# Side-chain changes in a nanobody against an Auxiliary Activity family 9 protein

The target was an Auxiliary Activity family 9 catalytic domain-containing protein from Leotiomycetes.

Target sequence: MLSIITLAGIISAVAAHGTVSGIVADGIYYIGYNPSMQYITPNPATVGWKTPKDLDNGFIAPAAYANADIICHVGAGNAQAAAPIKAGGKVNLQWTPWPTTHKGPVLDYLANCNGPCETADKSKLKWFKIGESALIDPKKMTNGYWATDQLIANNNTWTITIPTSIATGNYVLRHEIIGLHAAGQANGAQNYPQCFNLAVKSSGTENPDGVLATTFYKATDPGIKFDLYSAFTSYTIPGPPLYASAITVSQTAPPKPTASATGVYTVF

Starting nanobody, numbered sequentially rather than by an antibody scheme: QLQLVESGGGLVQAGGSLRLSCTASGSSKLMGWFRQGPGKEREFVAVINVSTGIAYYVDSVKGRFTISRDNAKNTLYLQMNSLKSEDTAVYYCAAALKTGHEMKYWGKGTRVTVSS

In silico complex, binder last:
């Protein structure tokens, strides 16, 4: 067998992709899933869904929108812990350094597991949108000022608030950036979804309707096939409409957590 | 069949440095280092995606160890700095033909002993 000599001397200095490394929920830090955890014995339980195949911190492309990989990323398996949080509480999502060229929306969804999230069938989860931010100012920066620019300015973090209206239960949070830097080309949008189990305690009583994540986006949606380098003045945010009782959060500096935890098994 | 041959193990004092090498007979998508200390199960140390150069480390070695690859020599490296007695182990080179799959190819290992 011939030896293959490859001239790919690329050191891991290129951080063009990204992933959520952890979350702060009600002031407590929870480490997210790291694909190298698949090699640790015993495998750590984290609040983040497992993505062992995502060793390049990559993305889902529009051609795969009908595939289960859009739900919680490539090959995702259920998280085995959950972060306790009160309805009305804040979750701060902490990303690896996000590239300034990867402009686009930040989108957040919840799905009620209707039982333990550790064993929920991801293909049956019904999602309702609890946060959306996209084009903030078309004129402030080259190619516009976007939610991702605000995320970078806040030390690569994003904050959401759990709606007060939803019932006590076990939920999955789906947090997503869509990178638009190649979205002018067919199949060029880059979806970066990550999922986290939340154990929500609430005085609310709503169980919002939701839709399957495999129905969120079409490759032809104006917010998916989008020329970031055109003279645009507006942007149509893709996905289902925002849940009527969603709470809008002004983005500010990330919180300093008071403790760290691995999470709990869900009890609701 | 992919063959992996480690070298560079030895005796080193705590706080010292050592560089391990692993020469591969062919290509793979994923390469990594594992270690087995006395009386312990084999544990993950570091992994690199061959095509992207993105690397991951076990927390106990972050900031001290660096995994890298020289594609021209088809060689994987582990630079180990600030060595501790708990780093004493047999170090194994491993490879997978696809990302997200278990490591299928293993070297015979090279011994590292860190003395106090």
């Amino acid at each position: 067998m011939l030896s293959i000599i490859t001239l790919a001397g690329i050191i891991s200095a290129v951080a063009a992709h990204g992933t959520v490394s952890g979350i702060v929920a009600d002031g407590i830090y929870y480490i997210g899933y790291n694909p190298s955890m698949q090699y640790i014995t015993p495998n750590p339980a984290t609040v983040g869904w497992k993505t062992p195949k995502d060793l390049d911190n990559g993305f889902i492309a529009p051609a795969a929108y009908a595939n289960a990989d859009i739900i919680c990323h490539v090959g995702a398996g259920n998280a085995q812990a959950a972060a306790p949080i009160k309805a009305g509480g804040k979750v701060n999502l902490q990303w690896t350094p996000w590239p300034t060229t990867h402009k686009g929306p930040v989108l957040d969804y919840l799905a009620n597991c209707n039982g333990p999230c550790e064993t929920a069938d991801k293909s049956k989860l019904k999602w309702f949108k609890i946060g959306e931010s996209a084009l903030i100012d078309p004129k402030k920066m080259t190619n516009g000022y976007w939610a991702t620019d605000q995320l970078i300015a806040n030390n690569n973090t994003w904050t959401i608030t759990i709606p007060t209206s939803i019932a006590t239960g076990n939920y999955v949070l789906r947090h997503e950036i869509i990178g638009l830097h190649a979205a002018g080309q067919a199949n060029g949008a880059q979806n970066y979804p990550q999922c986290f189990n939340l154990a929500v305690k609430s005085s609310g009583t709503e169980n919002p309707d939701g839709v399957l994540a495999t129905t969120f986006y079409k490759a032809t949606d104006p917010g998916i096939k989008f020329d970031l380098y055109s003279a645009f003045t507006s942007y149509t945010i893709p996905g289902p409409p925002l849940y009527a009782s969603a709470i809008t959060v002004s983005q500010t500096a990330p919180p300093k957590p008071t403790a760290s935890a691995t999470g709990v098994y869900t009890v609701f | 069949q992919l063959q992996l041959v480690e070298s560079g193990g030895g005796l080193v004092q705590a706080g010292g440095s050592l560089r391990l090498s692993c020469t591969a007979s062919g290509s793979s998508k994923l390469m990594g280092w594992f270690r087995q200390g006395p009386g312990k199960e084999r544990e993950f140390v570091a992994v690199i995606n061959v095509s992207t150069g993105i690397a991951y480390y076990v927390d106990s070695v972050k900031g001290r160890f660096t995994i890298s690859r020289d594609n021209a020599k088809n060689t994987l490296y582990l630079q180990m700095n600030s060595l501790k007695s708990e780093d004493t182990a047999v170090y194994y080179c491993a490879a997978a033909l696809k990302t997200g799959h278990e490591m299928k190819y293993w070297g015979k290992g090279t011994r590292v002993t860190v003395s106090s």

All structures and outcomes were predicted rather than measured, and real binding may differ.

## CDR3 and CDR1 at target L55 and Y39

The first variant carried T99L in the binder's CDR3 loop, where threonine had rested against target L55. When this change was applied, predicted binding strengthened greatly. Leucine kept the contact, and its larger nonpolar surface probably covered L55 more fully. Elsewhere, binder L30 reached target Y39, and binder N49 formed a hydrogen bond to the backbone of target L55. This variant became the working design.

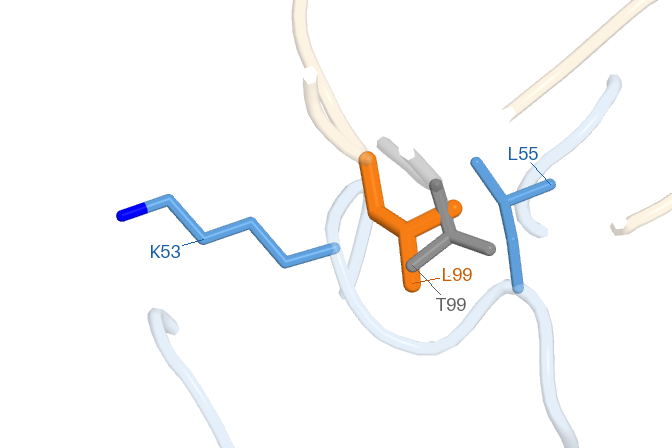
T99L beside target K53 and L55, with the old side chain gray, the new one orange and target residues blue. In every panel, a dashed line is a polar contact in that particular model; the text counts only contacts that most of the models share.

The next variant paired L30V in CDR1 with H101D in CDR3. The leucine had touched target Y39 and L55, and the histidine had made a backbone hydrogen bond to Y39. These substitutions enhanced predicted affinity and were carried forward. V30 kept only target L55, D101 merely grazed target Q38 and Y39, and binder V47 now met Y39. Binder N49 lost its hydrogen bond, and binder I54 its contact with target N57. These shifts, mostly losses, did not explain the gain.

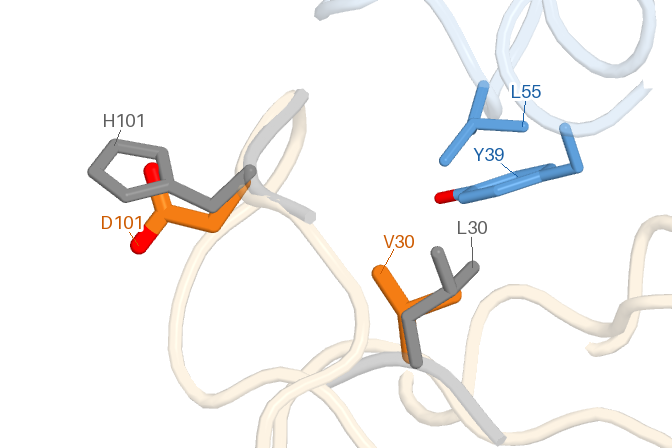
L30V and H101D with target Y39 and L55.

T52E, in CDR2, was then combined with L99P. The threonine had only brushed target A13, V14 and D56, while the leucine lay against target K53 and L55. Computed affinity turned out about the same, and the working design was retained. Proline preserved both of leucine's contacts. Glutamate settled against target D56, where repulsion between like charges may have offset the added contact.

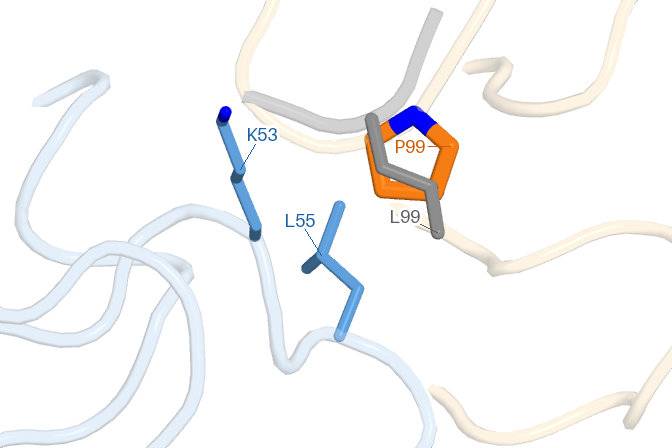
L99P beside target K53 and L55.

## CDR2 along the target helix and loop

V30L was tried with Y56L, at the far edge of CDR2. The valine had touched target L55, whereas the tyrosine spanned target N34, P35, S36 and L55 and hydrogen-bonded to N57. Compared with the working design, the pair was predicted to reduce affinity sharply, and it was dropped. L30 regained target Y39, but L56 lost target N34 and the bond to N57. Removal of the ring and hydroxyl that bridged the target's helix and loop was the likelier cause, although neither change was tested alone.

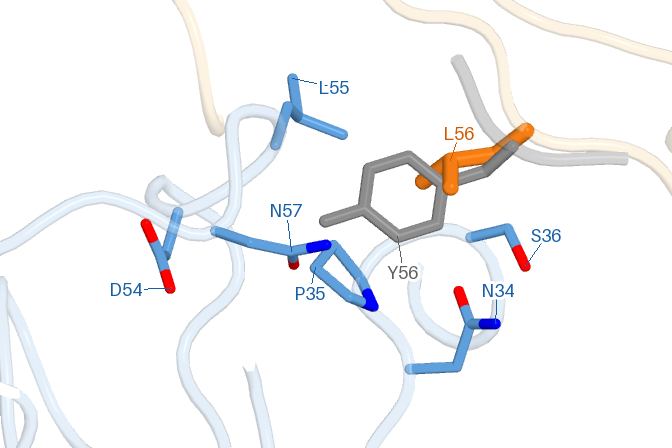
Y56L among target N34, P35, S36, D54, L55 and N57.

G53F placed an aromatic ring in CDR2, where glycine had made no consistent contact with the target. In this variant, the binder's modelled hold was essentially unchanged. Phenylalanine leaned on target A13 and the binder shifted its pose, apparently with no net benefit. The working design kept glycine.

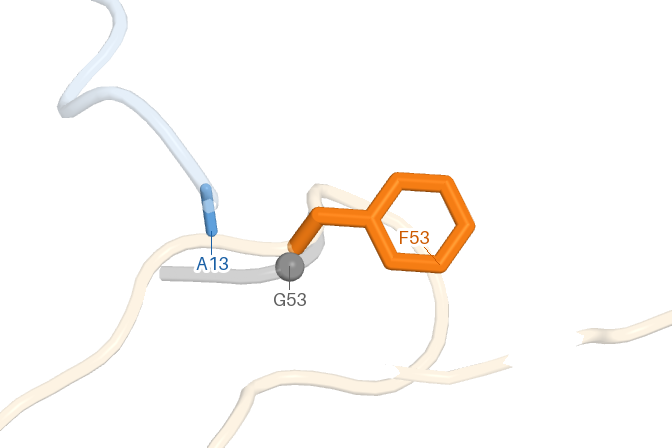
G53F beside target A13.

The following variant joined T52S to K98N in CDR3. The threonine had lain at the fringe of target A13, V14 and D56, and the lysine had no stable partner on the target. With both changes applied, binding was expected to strengthen, and both entered the working design. Serine only skimmed target L55 and D56, and asparagine made no lasting contact, so the interface offered no clear reason for the improvement.

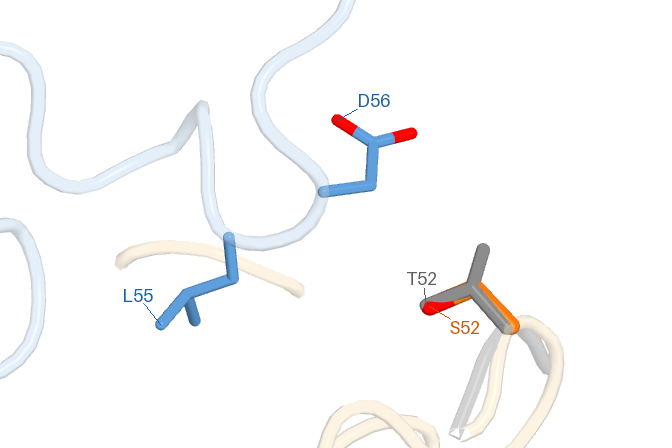
T52S near target L55 and D56.

S52M and Y56Q altered two CDR2 residues: the serine lightly touching target L55 and D56, and the tyrosine linking target N34, P35 and S36 with L55 and N57. The substitutions greatly reduced predicted affinity and were not kept. Methionine lay against target D56, while glutamine engaged only target S36, hydrogen-bonding to its side chain and backbone. These new bonds seemingly could not replace the ring's broad coverage, though methionine may have shared the blame.

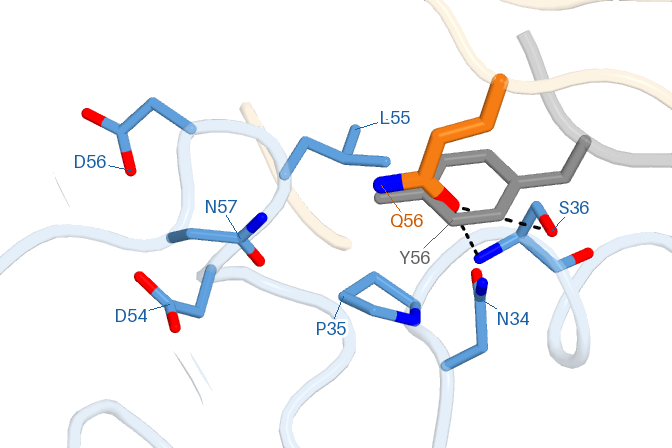
Y56Q among target N34, P35, S36, D54, L55, D56 and N57.

## CDR3 and CDR2 around the target loop from P52 to N57

G100H added a side chain to a CDR3 glycine that had grazed target Q38, P52, K53 and L55. Predicted affinity following this change turned out far lower, so glycine stayed. Histidine pressed against target K53, while binder L99 lost its own contact with that residue. The position may have had little spare room, or required a backbone shape that glycine adopts most easily.

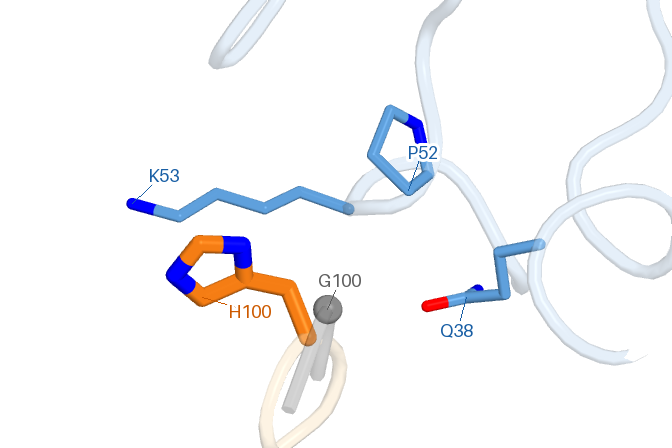
G100H with target Q38, P52 and K53.

N49A in CDR2 was next paired with L99K. Both original residues had touched target L55, and the leucine also met target K53. Relative to the working design, the pair was predicted to enhance affinity, and it was adopted. Those contacts survived, and K99 added a salt bridge to target D56. Binder S52 now rested on and hydrogen-bonded to D56, and binder Y56 bonded to the backbone of target L55. Lysine plausibly suited this loop by offering a nonpolar stem and a positive tip, but its contribution could not be separated from alanine's.

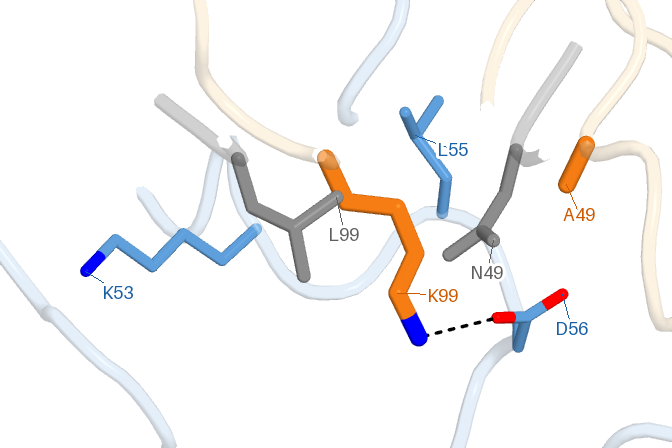
L99K and N49A with target K53, L55 and D56.

Another variant combined S51R in CDR2 with D101E. The serine had hydrogen-bonded to target D56, and the aspartate had scarcely reached target Q38 and Y39. Here the binder's predicted grip was about the same, and neither change was retained. Glutamate remained just as peripheral, while arginine lost the bond and only brushed D56. Either that bond mattered little, or attraction between opposite charges perhaps compensated.

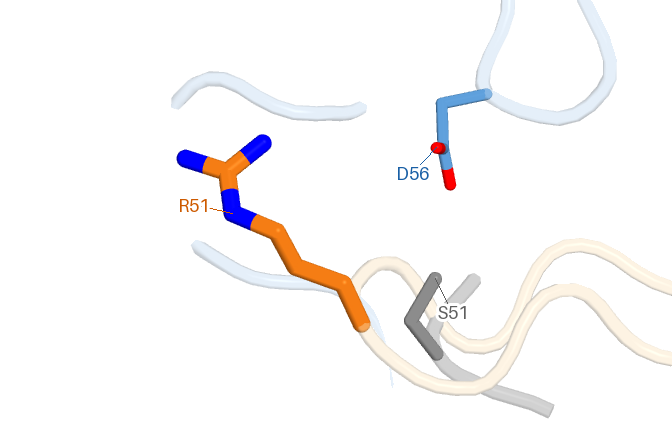
S51R beside target D56.

Y56L was then tried alongside G100Y. Binder Y56 had covered target N34, P35, S36 and L55, bonding to N57 and the L55 backbone, while G100 lightly touched target Q38, P52, K53 and L55. When these changes were applied, binding was expected to weaken severely, and the variant was set aside. The binder could not be placed reliably on the target, so no new contacts could be read. Given the earlier variants at both positions, each change may have contributed.

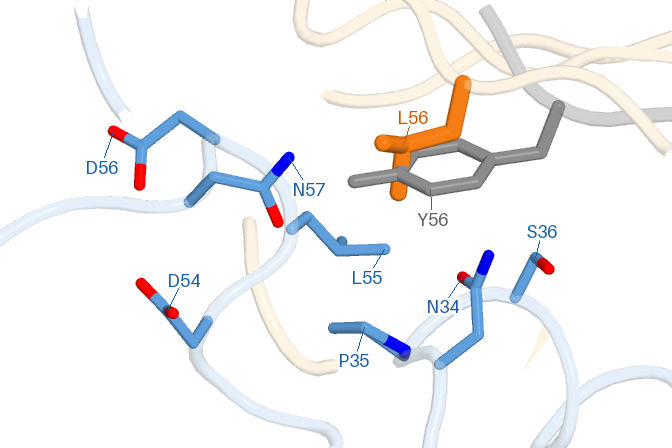
Y56L with target N34, P35, S36, D54, L55, D56 and N57.

## Binder positions 52 and 99 at target D56

S52A and K99L replaced two polar partners of target D56. The serine had supplied a hydrogen bond, and the lysine a salt bridge along with contacts to target K53 and L55. The substitutions were roughly neutral for predicted affinity, leaving the working design in place. Binder A52, L99 and A49 all lay against D56, and leucine retained K53 and L55. Close packing apparently could stand in for the polar bonds, whose benefit is often offset by the cost of shedding water.

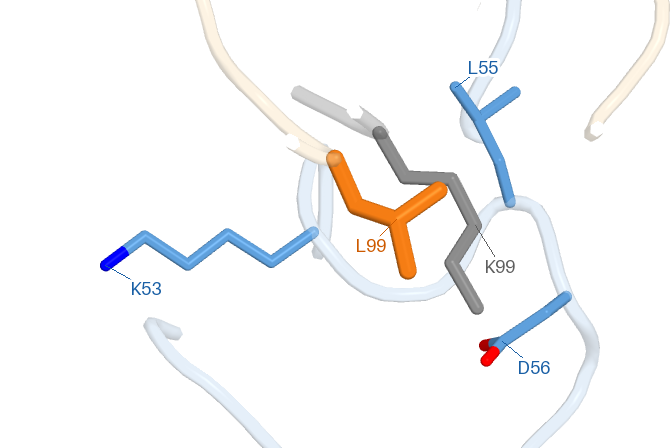
K99L beside target K53, L55 and D56.

K99Y changed only the lysine that rested on target K53 and L55 and paired with D56. Computed affinity turned out essentially unchanged, and lysine was kept. Tyrosine touched all three residues and hydrogen-bonded to D56, although binder S52 no longer nestled against that aspartate. The ring and hydroxyl probably made up for the missing salt bridge.

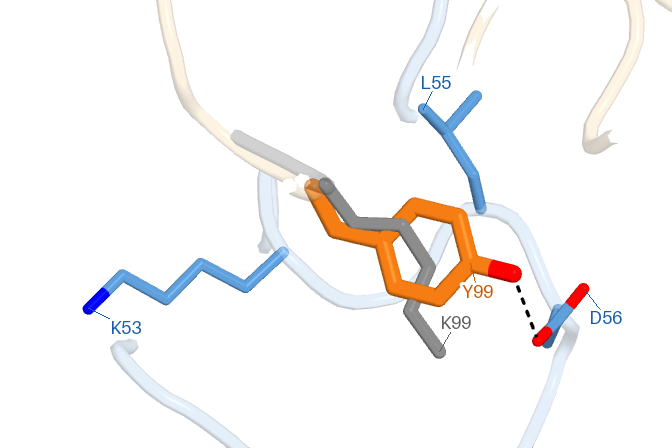
K99Y beside target K53, L55 and D56.

K99W put tryptophan in place of the same lysine, again at target K53, L55 and D56. Compared with the working design, this change was predicted to reduce affinity greatly, and it was rejected. Tryptophan touched K53 and D56 but missed L55, which every other residue tried here had contacted. Binder V47 met target L55 instead, and binder S52 lost its packing against D56. The bulky double ring was probably unable to fit as tyrosine had.

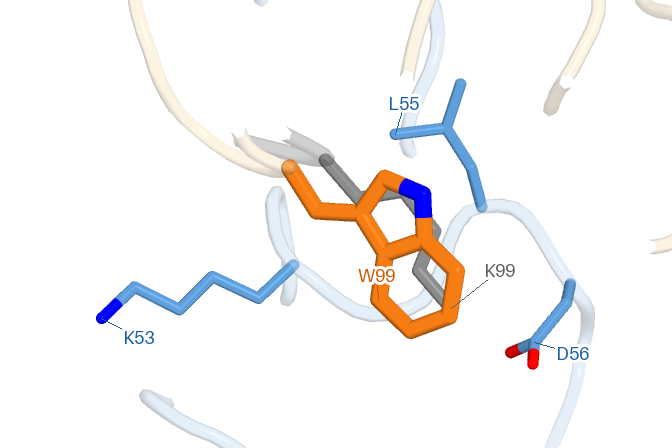
K99W beside target K53, L55 and D56.

## The interface as a whole

The best design overall was the working design reached with N49A and L99K. It differed from the start by L30V, N49A, T52S, K98N, T99K and H101D, had a confidently modelled interface, and was predicted to bind far better.

Final sequence: QLQLVESGGGLVQAGGSLRLSCTASGSSKVMGWFRQGPGKEREFVAVIAVSSGIAYYVDSVKGRFTISRDNAKNTLYLQMNSLKSEDTAVYYCAAALNKGDEMKYWGKGTRVTVSS

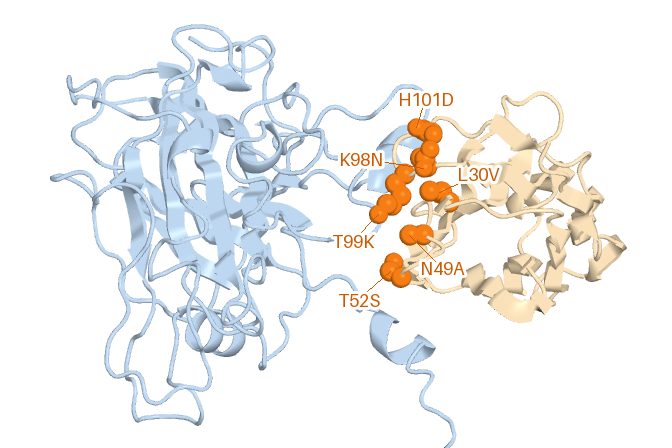
The whole final complex, with the target pale blue, the binder pale orange and side chains that differ from the start as orange spheres.

The predictions favored a binder that covered two nonpolar target residues: Y39, through binder F34, F44, V47 and M103, and L55, through binder V30, A49, Y56 and K99. Binder S51, S52, I54 and K99 surrounded target D56, although none of their polar bonds to it appeared indispensable.

On the binder, the predictions favored tyrosine at 56 to span helix and loop, and glycine at 100. Position 99 called for a side chain that covered target L55: leucine far surpassed threonine, and lysine and tyrosine also served. Valine at 30, alanine at 49, serine at 52, asparagine at 98 and aspartate at 101 were favored, but only as members of paired changes. The predictions argued against tryptophan at 99, bulky residues at 100, and replacing Y56, which was never tried alone but always accompanied a large loss.